Engineer: The target is a bacterial lipoyl-binding domain-containing protein: MPIVAETAGTLWKIIAAPGAAQARDATLVIIESMKMEIPVEAPADGYVVEYRVTEGELVEEGQVLALYIPAD

The starting antibody Fv, numbered sequentially along each chain, is: VH: EVKLVESGGGLVKPGGSLKLSCAASGFTFSTSAMSWIRQTPEKRLEWVATITGSGAFTYYPDSVKGRFTISKDNARNTLYLQMSSLRSGDTALYYCTRGDNKIGAMDVWGQGTTVTVSS VL: DVLMTQTPLSLPVSLGDQASISCRSSQSLLYSNGNNMLEWYLQKPGQSPKLLIYKASNRFSGVPDRFSGSGSGTDFTLKISRVEAEDLGVYYCFQFAESPDTFGSGTKLEIK

The two are predicted to dock like this:
């Protein structure tokens, strides 16, 4: 499933390594926006397959950041 | 109890410098965005500076950019405002504020510290 | 810069009255996520400001339900359904949709 940016900003940090198990609500990446460091969290237990963005990239609202595989 | 206490205000001549401190307690300081807001003698509120939780990003209006530096020491739970090239228009009561990480609003304010710039 | 115009500048009331305070911005405060980046603060005499309303209409924790915020885009209203003595002070609107962040000039709520 795609992980999308809910706001425009700068992709500041990638936290979750591809393939690493993540719990629901674990931080995957952090976007700097509106003078805040906004975490983008896992929607369910699972893992990131790949990132479609790099640190320092400007991202737009609705832009796909990563592909995510939820656990059943 | 969440608490913010400002200090370091005083009387300073135009062109002078002053460093304000804000001691924070009762919350996770390292993840909290913090701001300085000032209140002029005319009771207007003005945003002065913001720093993100990690300290990686800082923001200023043009009126203070290049003269003021916001910083934070996450190990000491302390926010700073280094002010230089002070002008009479910088005379104000300076508040330290915490931004809520989810709503972005300034949900905690200190009592303020007074800076007076006068010949 | 986004200019924030508050009316009235002074609002004399009797206890128990309804009060209504207007805030108008020179640019829309509606952000791309559908939220209005507009807040209301109250500064009681001798105190620092306190948050009342965020995102134009959400009451902050502990704020009595007699306070309500409304509006979108450029026109916003704070209403107090029944004014109590503890509600007296200066009300400020605040925007952070566009840098620099800016406050309204304030509306003083006072007893007539």

Analyst: Every structure here, and every verdict on whether binding rises, falls or holds, is computed rather than measured.

Engineer: Heavy Ala33, in CDR-H1, only grazes the target's Lys35. If we make heavy A33S, do we lose predicted affinity?

Analyst: No, we gain it, and this candidate becomes the current lead. Serine hydrogen-bonds to the backbone of target Lys35. Its hydroxyl probably supplies a polar anchor while adding very little bulk.

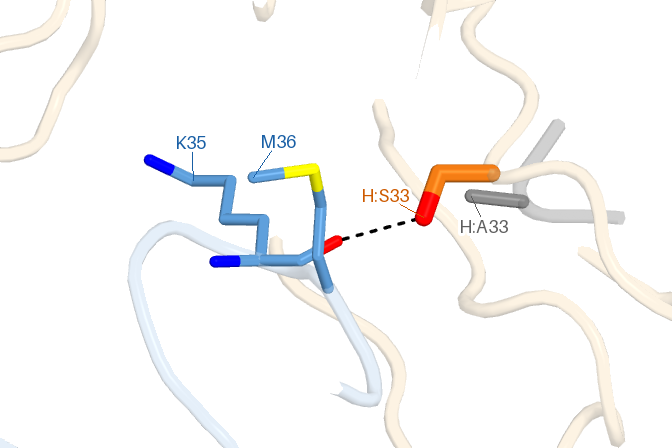
Heavy A33S beside target Lys35 and Met36, with the old side chain gray, the new one orange and target residues blue. Here and below, any dashes link polar atoms that lie close in one sampled model; the description keeps to bonds found in a majority of the models.

Engineer: Heavy Ser33 now holds that backbone, and heavy Ser54 in CDR-H2 hydrogen-bonds to target Glu37. After heavy S33N/S54N, is the antibody expected to attach better?

Analyst: No, far less well, and the model cannot place it reliably. Asparagine can hydrogen-bond too, but its longer amide may not fit where a short hydroxyl does. Either swap could be responsible.

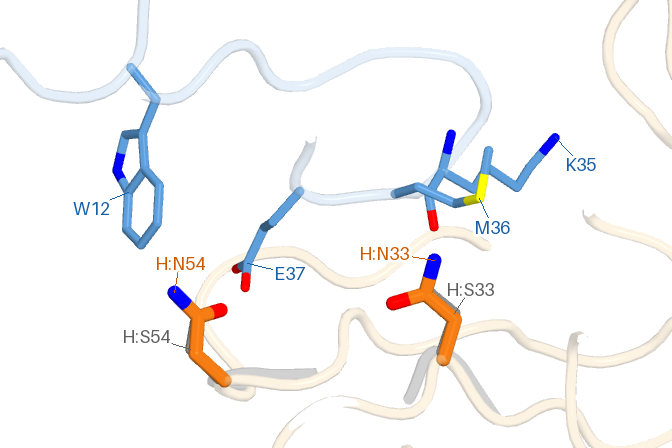
Heavy S33N/S54N laid onto the earlier design's pose, near target Trp12, Lys35, Met36 and Glu37.

Engineer: Light Asn33, in CDR-L1, makes a backbone hydrogen bond with target Glu61. Is light N33S a stronger predicted binder than the current lead?

Analyst: No, equivalent, so the lead stands. The bond persists, and neighboring light Ser32 picks one up with Glu61. A bond made through the backbone plausibly depends little on the side chain.

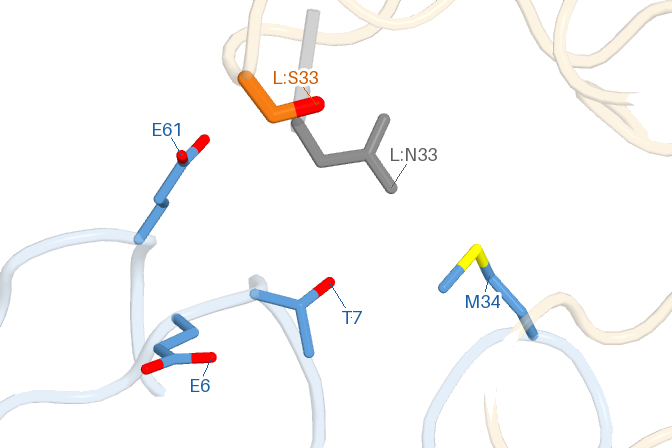
Light N33S near target Thr7, Met34 and Glu61.

Engineer: Heavy Tyr59, in CDR-H2, hydrogen-bonds to target Glu32 and lies against target Lys35. Does heavy Y59K enhance modelled binding?

Analyst: No, it reduces it sharply, leaving no dependable pose. Lysine might seem a good partner for Glu32, but it gives up the ring and would bring a positive charge near Lys35. Tyrosine probably suits both neighbors at once.

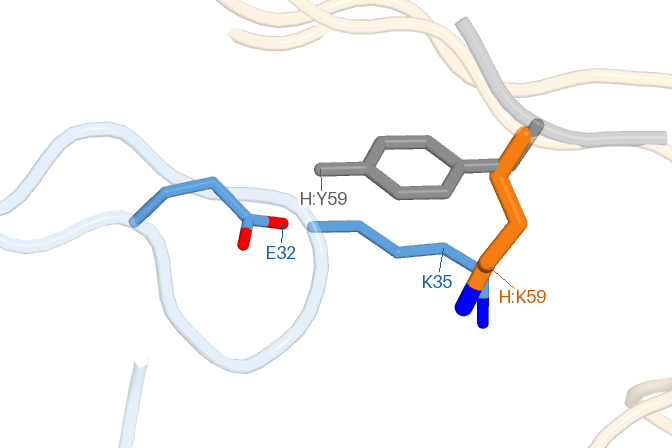
Heavy Y59K laid onto the earlier design's pose, beside target Glu32 and Lys35.

Engineer: In the same loop, heavy Gly53 skims target Glu37, heavy Ala56 rests on target Trp12, and heavy Tyr59 spans Glu32 and Lys35. What is the net predicted effect of heavy G53A/A56V/Y59I?

Analyst: A large loss, with the binding geometry unresolved. Isoleucine cannot hydrogen-bond to Glu32, and the other swaps add bulk to a loop lying close to the target. Any of these could contribute.

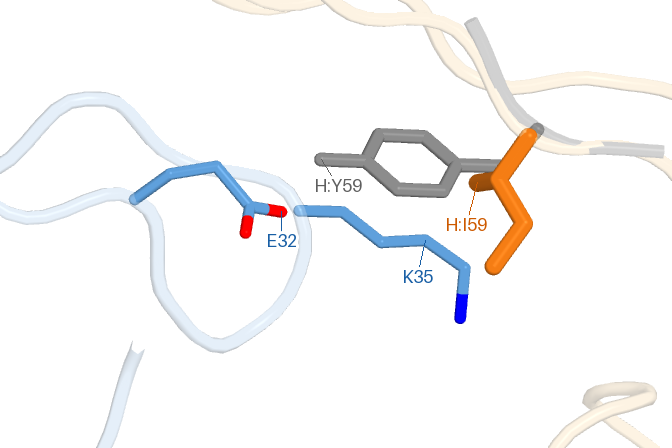
Heavy Y59I laid onto the earlier design's pose, with target Glu32 and Lys35.

Engineer: Light Tyr31, in CDR-L1, leans on target Met34. If we pair light Y31A with heavy Y59G, changing the partner of Glu32 and Lys35 as well, do we lose predicted affinity?

Analyst: Yes, it falls steeply, and no trustworthy pose emerges. Removing both rings likely strips cover from the adjacent Met34 and Lys35, though their shares of the loss cannot be separated.

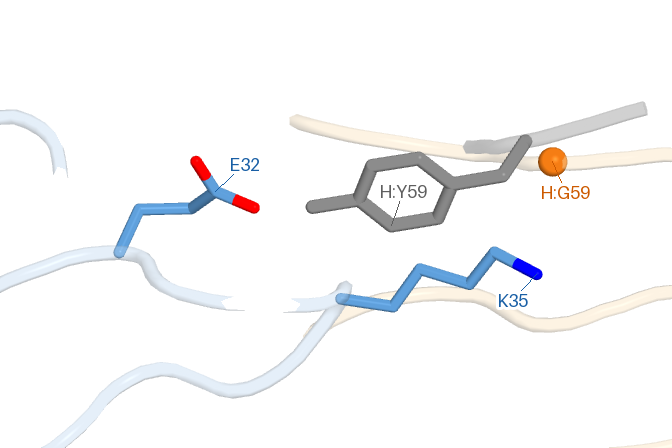
Heavy Y59G with target Glu32 and Lys35.

Engineer: Light Met37 in CDR-L1 contacts target Met34, and light Asp101 in CDR-L3 forms a salt bridge with target Lys35. After light M37V/D101E plus heavy Y59F, at the Glu32 contact, is attachment predicted to improve?

Analyst: No, it worsens, and the pose is uncertain. These swaps look conservative, yet phenylalanine lacks the hydroxyl, valine has less reach, and glutamate moves the charge outward. Exact geometry may matter here, but no single swap is isolated.

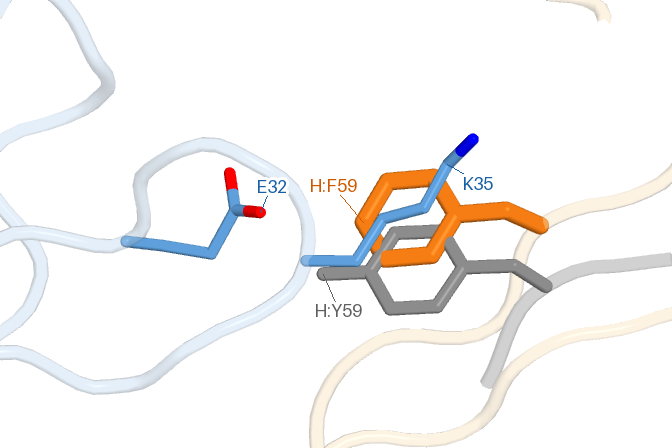
Heavy Y59F with target Glu32 and Lys35.

Engineer: Heavy Phe57, in CDR-H2, sits against target Trp12, Glu32 and Glu37, while heavy Ser54 bonds to Glu37. Is heavy S54T/F57L a stronger binder in the predictions?

Analyst: No, much weaker, without a credible pose. Threonine keeps a hydroxyl but adds a branch that may crowd the loop, and leucine cannot offer Trp12 a flat aromatic face.

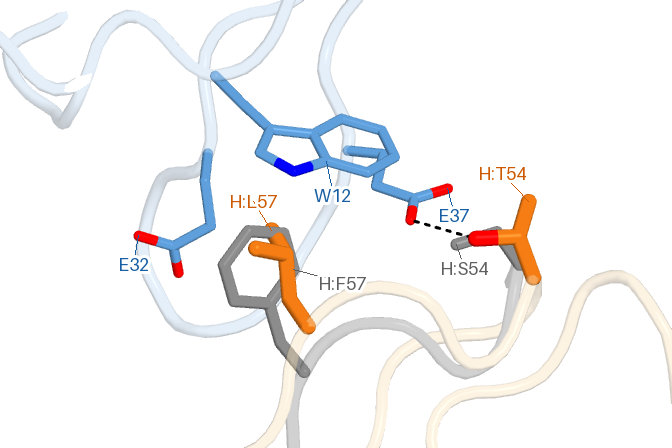
Heavy S54T/F57L with target Trp12, Glu32 and Glu37.

Engineer: Does heavy S33A/F57L enhance computed binding? It changes the serine bonded to the target's Lys35 backbone and the ring on its Trp12.

Analyst: No, it greatly reduces it, and the placement is again unreliable. Alanine undoes the earlier gain, but the starting design did dock with it. That casts suspicion on heavy F57L, although it is not tested alone.

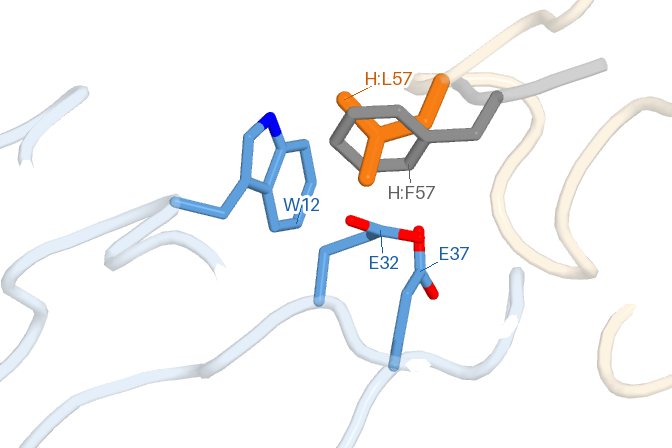
Heavy F57L with target Trp12, Glu32 and Glu37.

Engineer: Light Ser99, in CDR-L3, has only a glancing contact with target Lys35. What is the net predicted effect of light S99G?

Analyst: Essentially none, so it is not kept. Glycine is just as marginal to Lys35, which suggests the serine side chain contributes little.

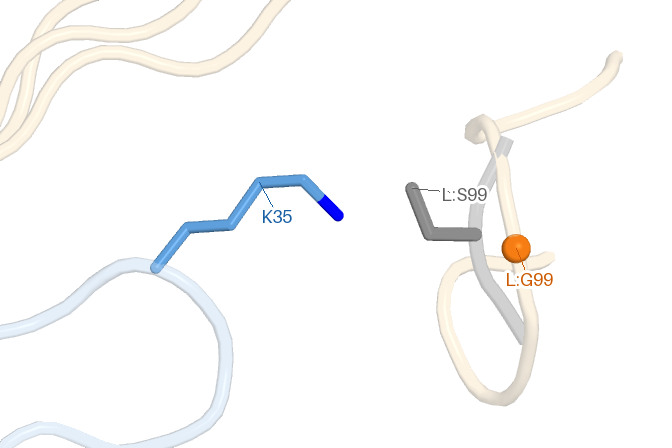
Light S99G near target Lys35.

Engineer: In CDR-H3, heavy Gly99 has no consistent target contact and heavy Asn101 just brushes target Met36. If we make heavy G99K/N101L, do we lose predicted affinity?

Analyst: No, we gain it, and this becomes the current lead. Heavy Lys99 settles against Met36, while heavy Leu101 covers target Met36, Ile38 and Pro39. Leucine and the hydrocarbon stem of lysine probably bury this nonpolar stretch of strand. The credit belongs to the pair.

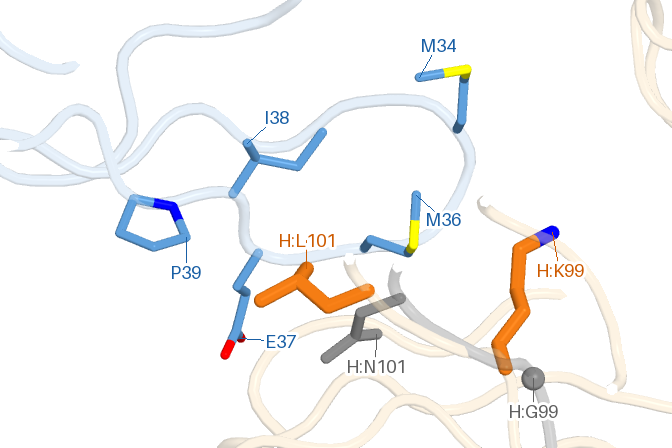
Heavy G99K/N101L with target Met34, Met36, Ile38 and Pro39.

Engineer: Light Phe96, in CDR-L3, rests against target Met34. After light F96Y, is the antibody expected to attach better?

Analyst: No, about as before, and the lead is unchanged. Tyrosine only grazes Met34, and heavy Leu101 loses its contact with target Pro39. The contacts do not explain why this costs nothing evident.

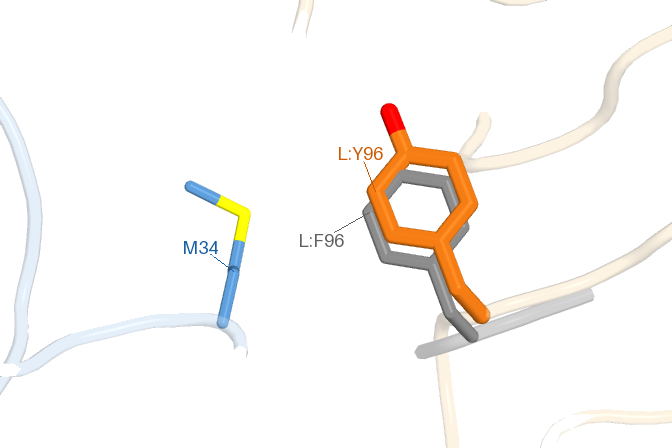
Light F96Y beside target Met34.

Engineer: Light Asn33 still bonds to target Glu61 through the backbone. With the new CDR-H3 in place, is light N33S a stronger predicted binder?

Analyst: No, equivalent, so we keep the lead. This time the serine scarcely reaches Glu61, but light Ser32 moves against that residue and light Tyr31 hydrogen-bonds to the target's own Ser33. The loop seems to trade one contact for another.

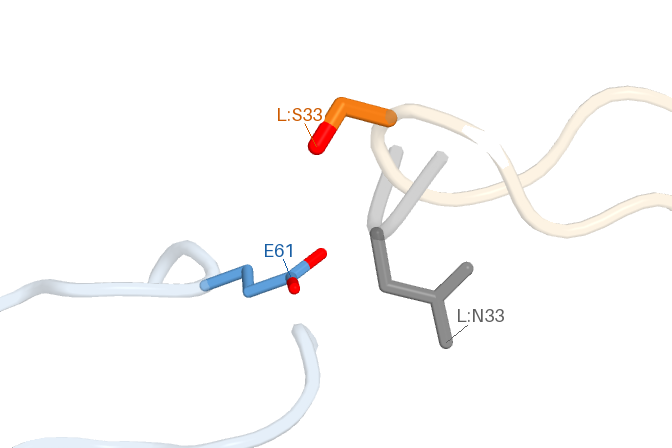
Light N33S near target Glu61, with the old binder laid onto the new pose.

Engineer: Heavy Gly55 in CDR-H2 skims target Glu37, heavy Leu101 covers Met36, Ile38 and Pro39, and light Ser32 in CDR-L1 brushes target Ala8 and Glu61. Does heavy G55A/L101I with light S32R enhance modelled binding?

Analyst: No, it is about unaltered, and the swaps are left out. Heavy Ala55 stays peripheral, heavy Ile101 holds only Met36, and light Arg32 lies against Ala8. The arginine contact may offset the narrower coverage, or both changes may be minor.

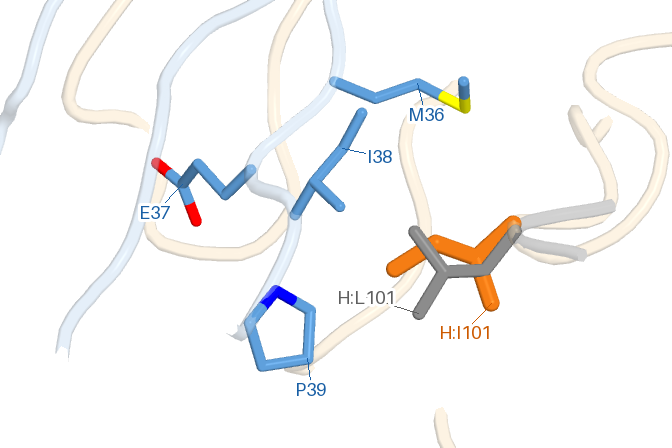
Heavy L101I with target Met36, Glu37, Ile38 and Pro39.

Engineer: What is the net predicted effect of heavy G55A/Y59D/L101V? That alters the glycine near target Glu37, the tyrosine on Glu32 and Lys35, and the leucine on the nonpolar stretch.

Analyst: A large loss, even though heavy Asp59 forms a salt bridge with Lys35. The Glu32 bond disappears, as does the contact of heavy framework Trp47 with Lys35. Heavy Val101 leaves the nonpolar stretch and merely grazes Glu37, which heavy Ala55 no longer reliably touches. A new salt bridge apparently cannot repay so much lost packing, and aspartate may also repel Glu32.

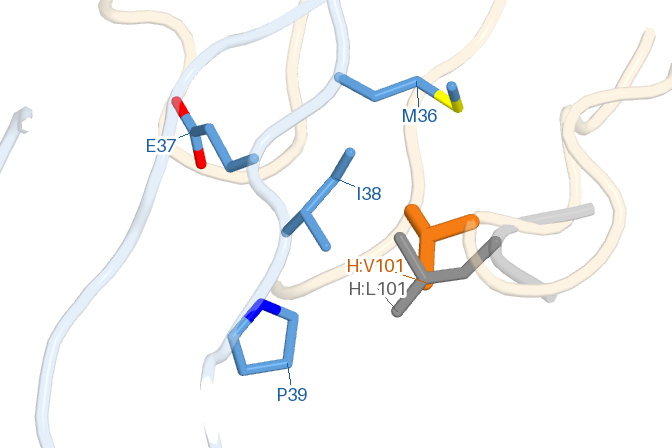
Heavy L101V with target Met36, Glu37, Ile38 and Pro39.

Engineer: Heavy Gly55 is marginal to target Glu37, as light Ser32 is to Ala8 and Glu61, while light Asp101 pairs with Lys35. If we make heavy G55P with light S32T/D101S, do we lose predicted affinity?

Analyst: Yes, heavily, and the model finds no convincing arrangement. Serine cannot replace the charge that meets Lys35, and proline may distort CDR-H2. Threonine seems a milder change, but the effects are entangled.

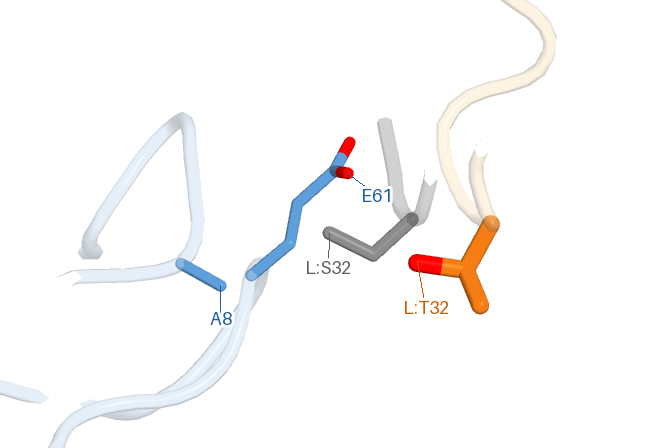
Light S32T laid onto the earlier design's pose, near target Ala8 and Glu61.

Engineer: Heavy Asp100, in CDR-H3, just brushes target Met36. Light Asn33 has its backbone bond to Glu61, and light Phe96 rests on Met34. After heavy D100N with light N33S/F96Y, is attachment predicted to improve?

Analyst: Yes, it improves, and this becomes the current lead. Heavy Asn100 remains marginal to Met36, light Ser33 keeps the backbone bond, and light Tyr96 only grazes Met34, so the contacts do not explain the gain. Each light swap alone was neutral, which points to heavy D100N or to the combination. Shedding a negative charge near an acidic target might help.

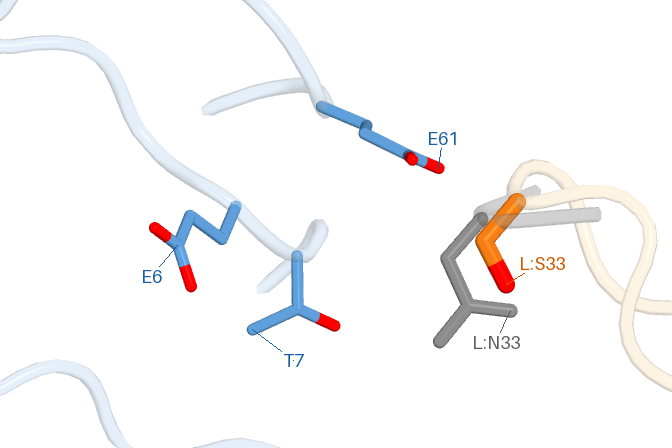
Light N33S near target Glu6, Thr7 and Glu61.

Engineer: Which design is best overall?

Analyst: That last candidate, carrying heavy A33S/G99K/D100N/N101L and light N33S/F96Y. It is predicted to bind far better than the starting design, though confidence in its interface is only moderate.

Its sequence is: VH: EVKLVESGGGLVKPGGSLKLSCAASGFTFSTSSMSWIRQTPEKRLEWVATITGSGAFTYYPDSVKGRFTISKDNARNTLYLQMSSLRSGDTALYYCTRKNLKIGAMDVWGQGTTVTVSS VL: DVLMTQTPLSLPVSLGDQASISCRSSQSLLYSSGNNMLEWYLQKPGQSPKLLIYKASNRFSGVPDRFSGSGSGTDFTLKISRVEAEDLGVYYCFQYAESPDTFGSGTKLEIK

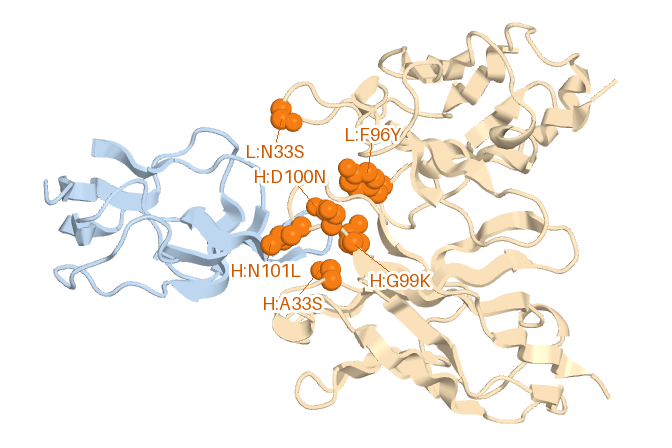
The final complex, with the target pale blue, the binder pale orange and side chains that differ from the start as orange spheres.

Engineer: What does this target want from a binder?

Analyst: The predictions favor a close fit around target Lys35. A small hydroxyl at heavy Ser33 bonds to its backbone, heavy Trp47, Thr50 and Tyr59 lie against it, and light Asp101 supplies the opposite charge. Heavy Tyr59 also bonds to target Glu32, and every candidate replacing it fares worse, although only the lysine swap is tested alone.

They also favor short hydroxyl side chains, heavy Thr52 and Ser54, at target Glu37, with small heavy Ala56 and aromatic heavy Phe57 against target Trp12. Around target Met34, Met36 and Pro39 they favor nonpolar reach, supplied by light Met37, heavy Leu101 and the stem of heavy Lys99. Light positions 32, 33, 96 and 99 appear more forgiving.

The changes to avoid, mostly inferred from combined swaps, are enlarging the anchoring serines, removing the CDR-H2 rings, altering light Asp101, and giving up established packing for a new charge pair.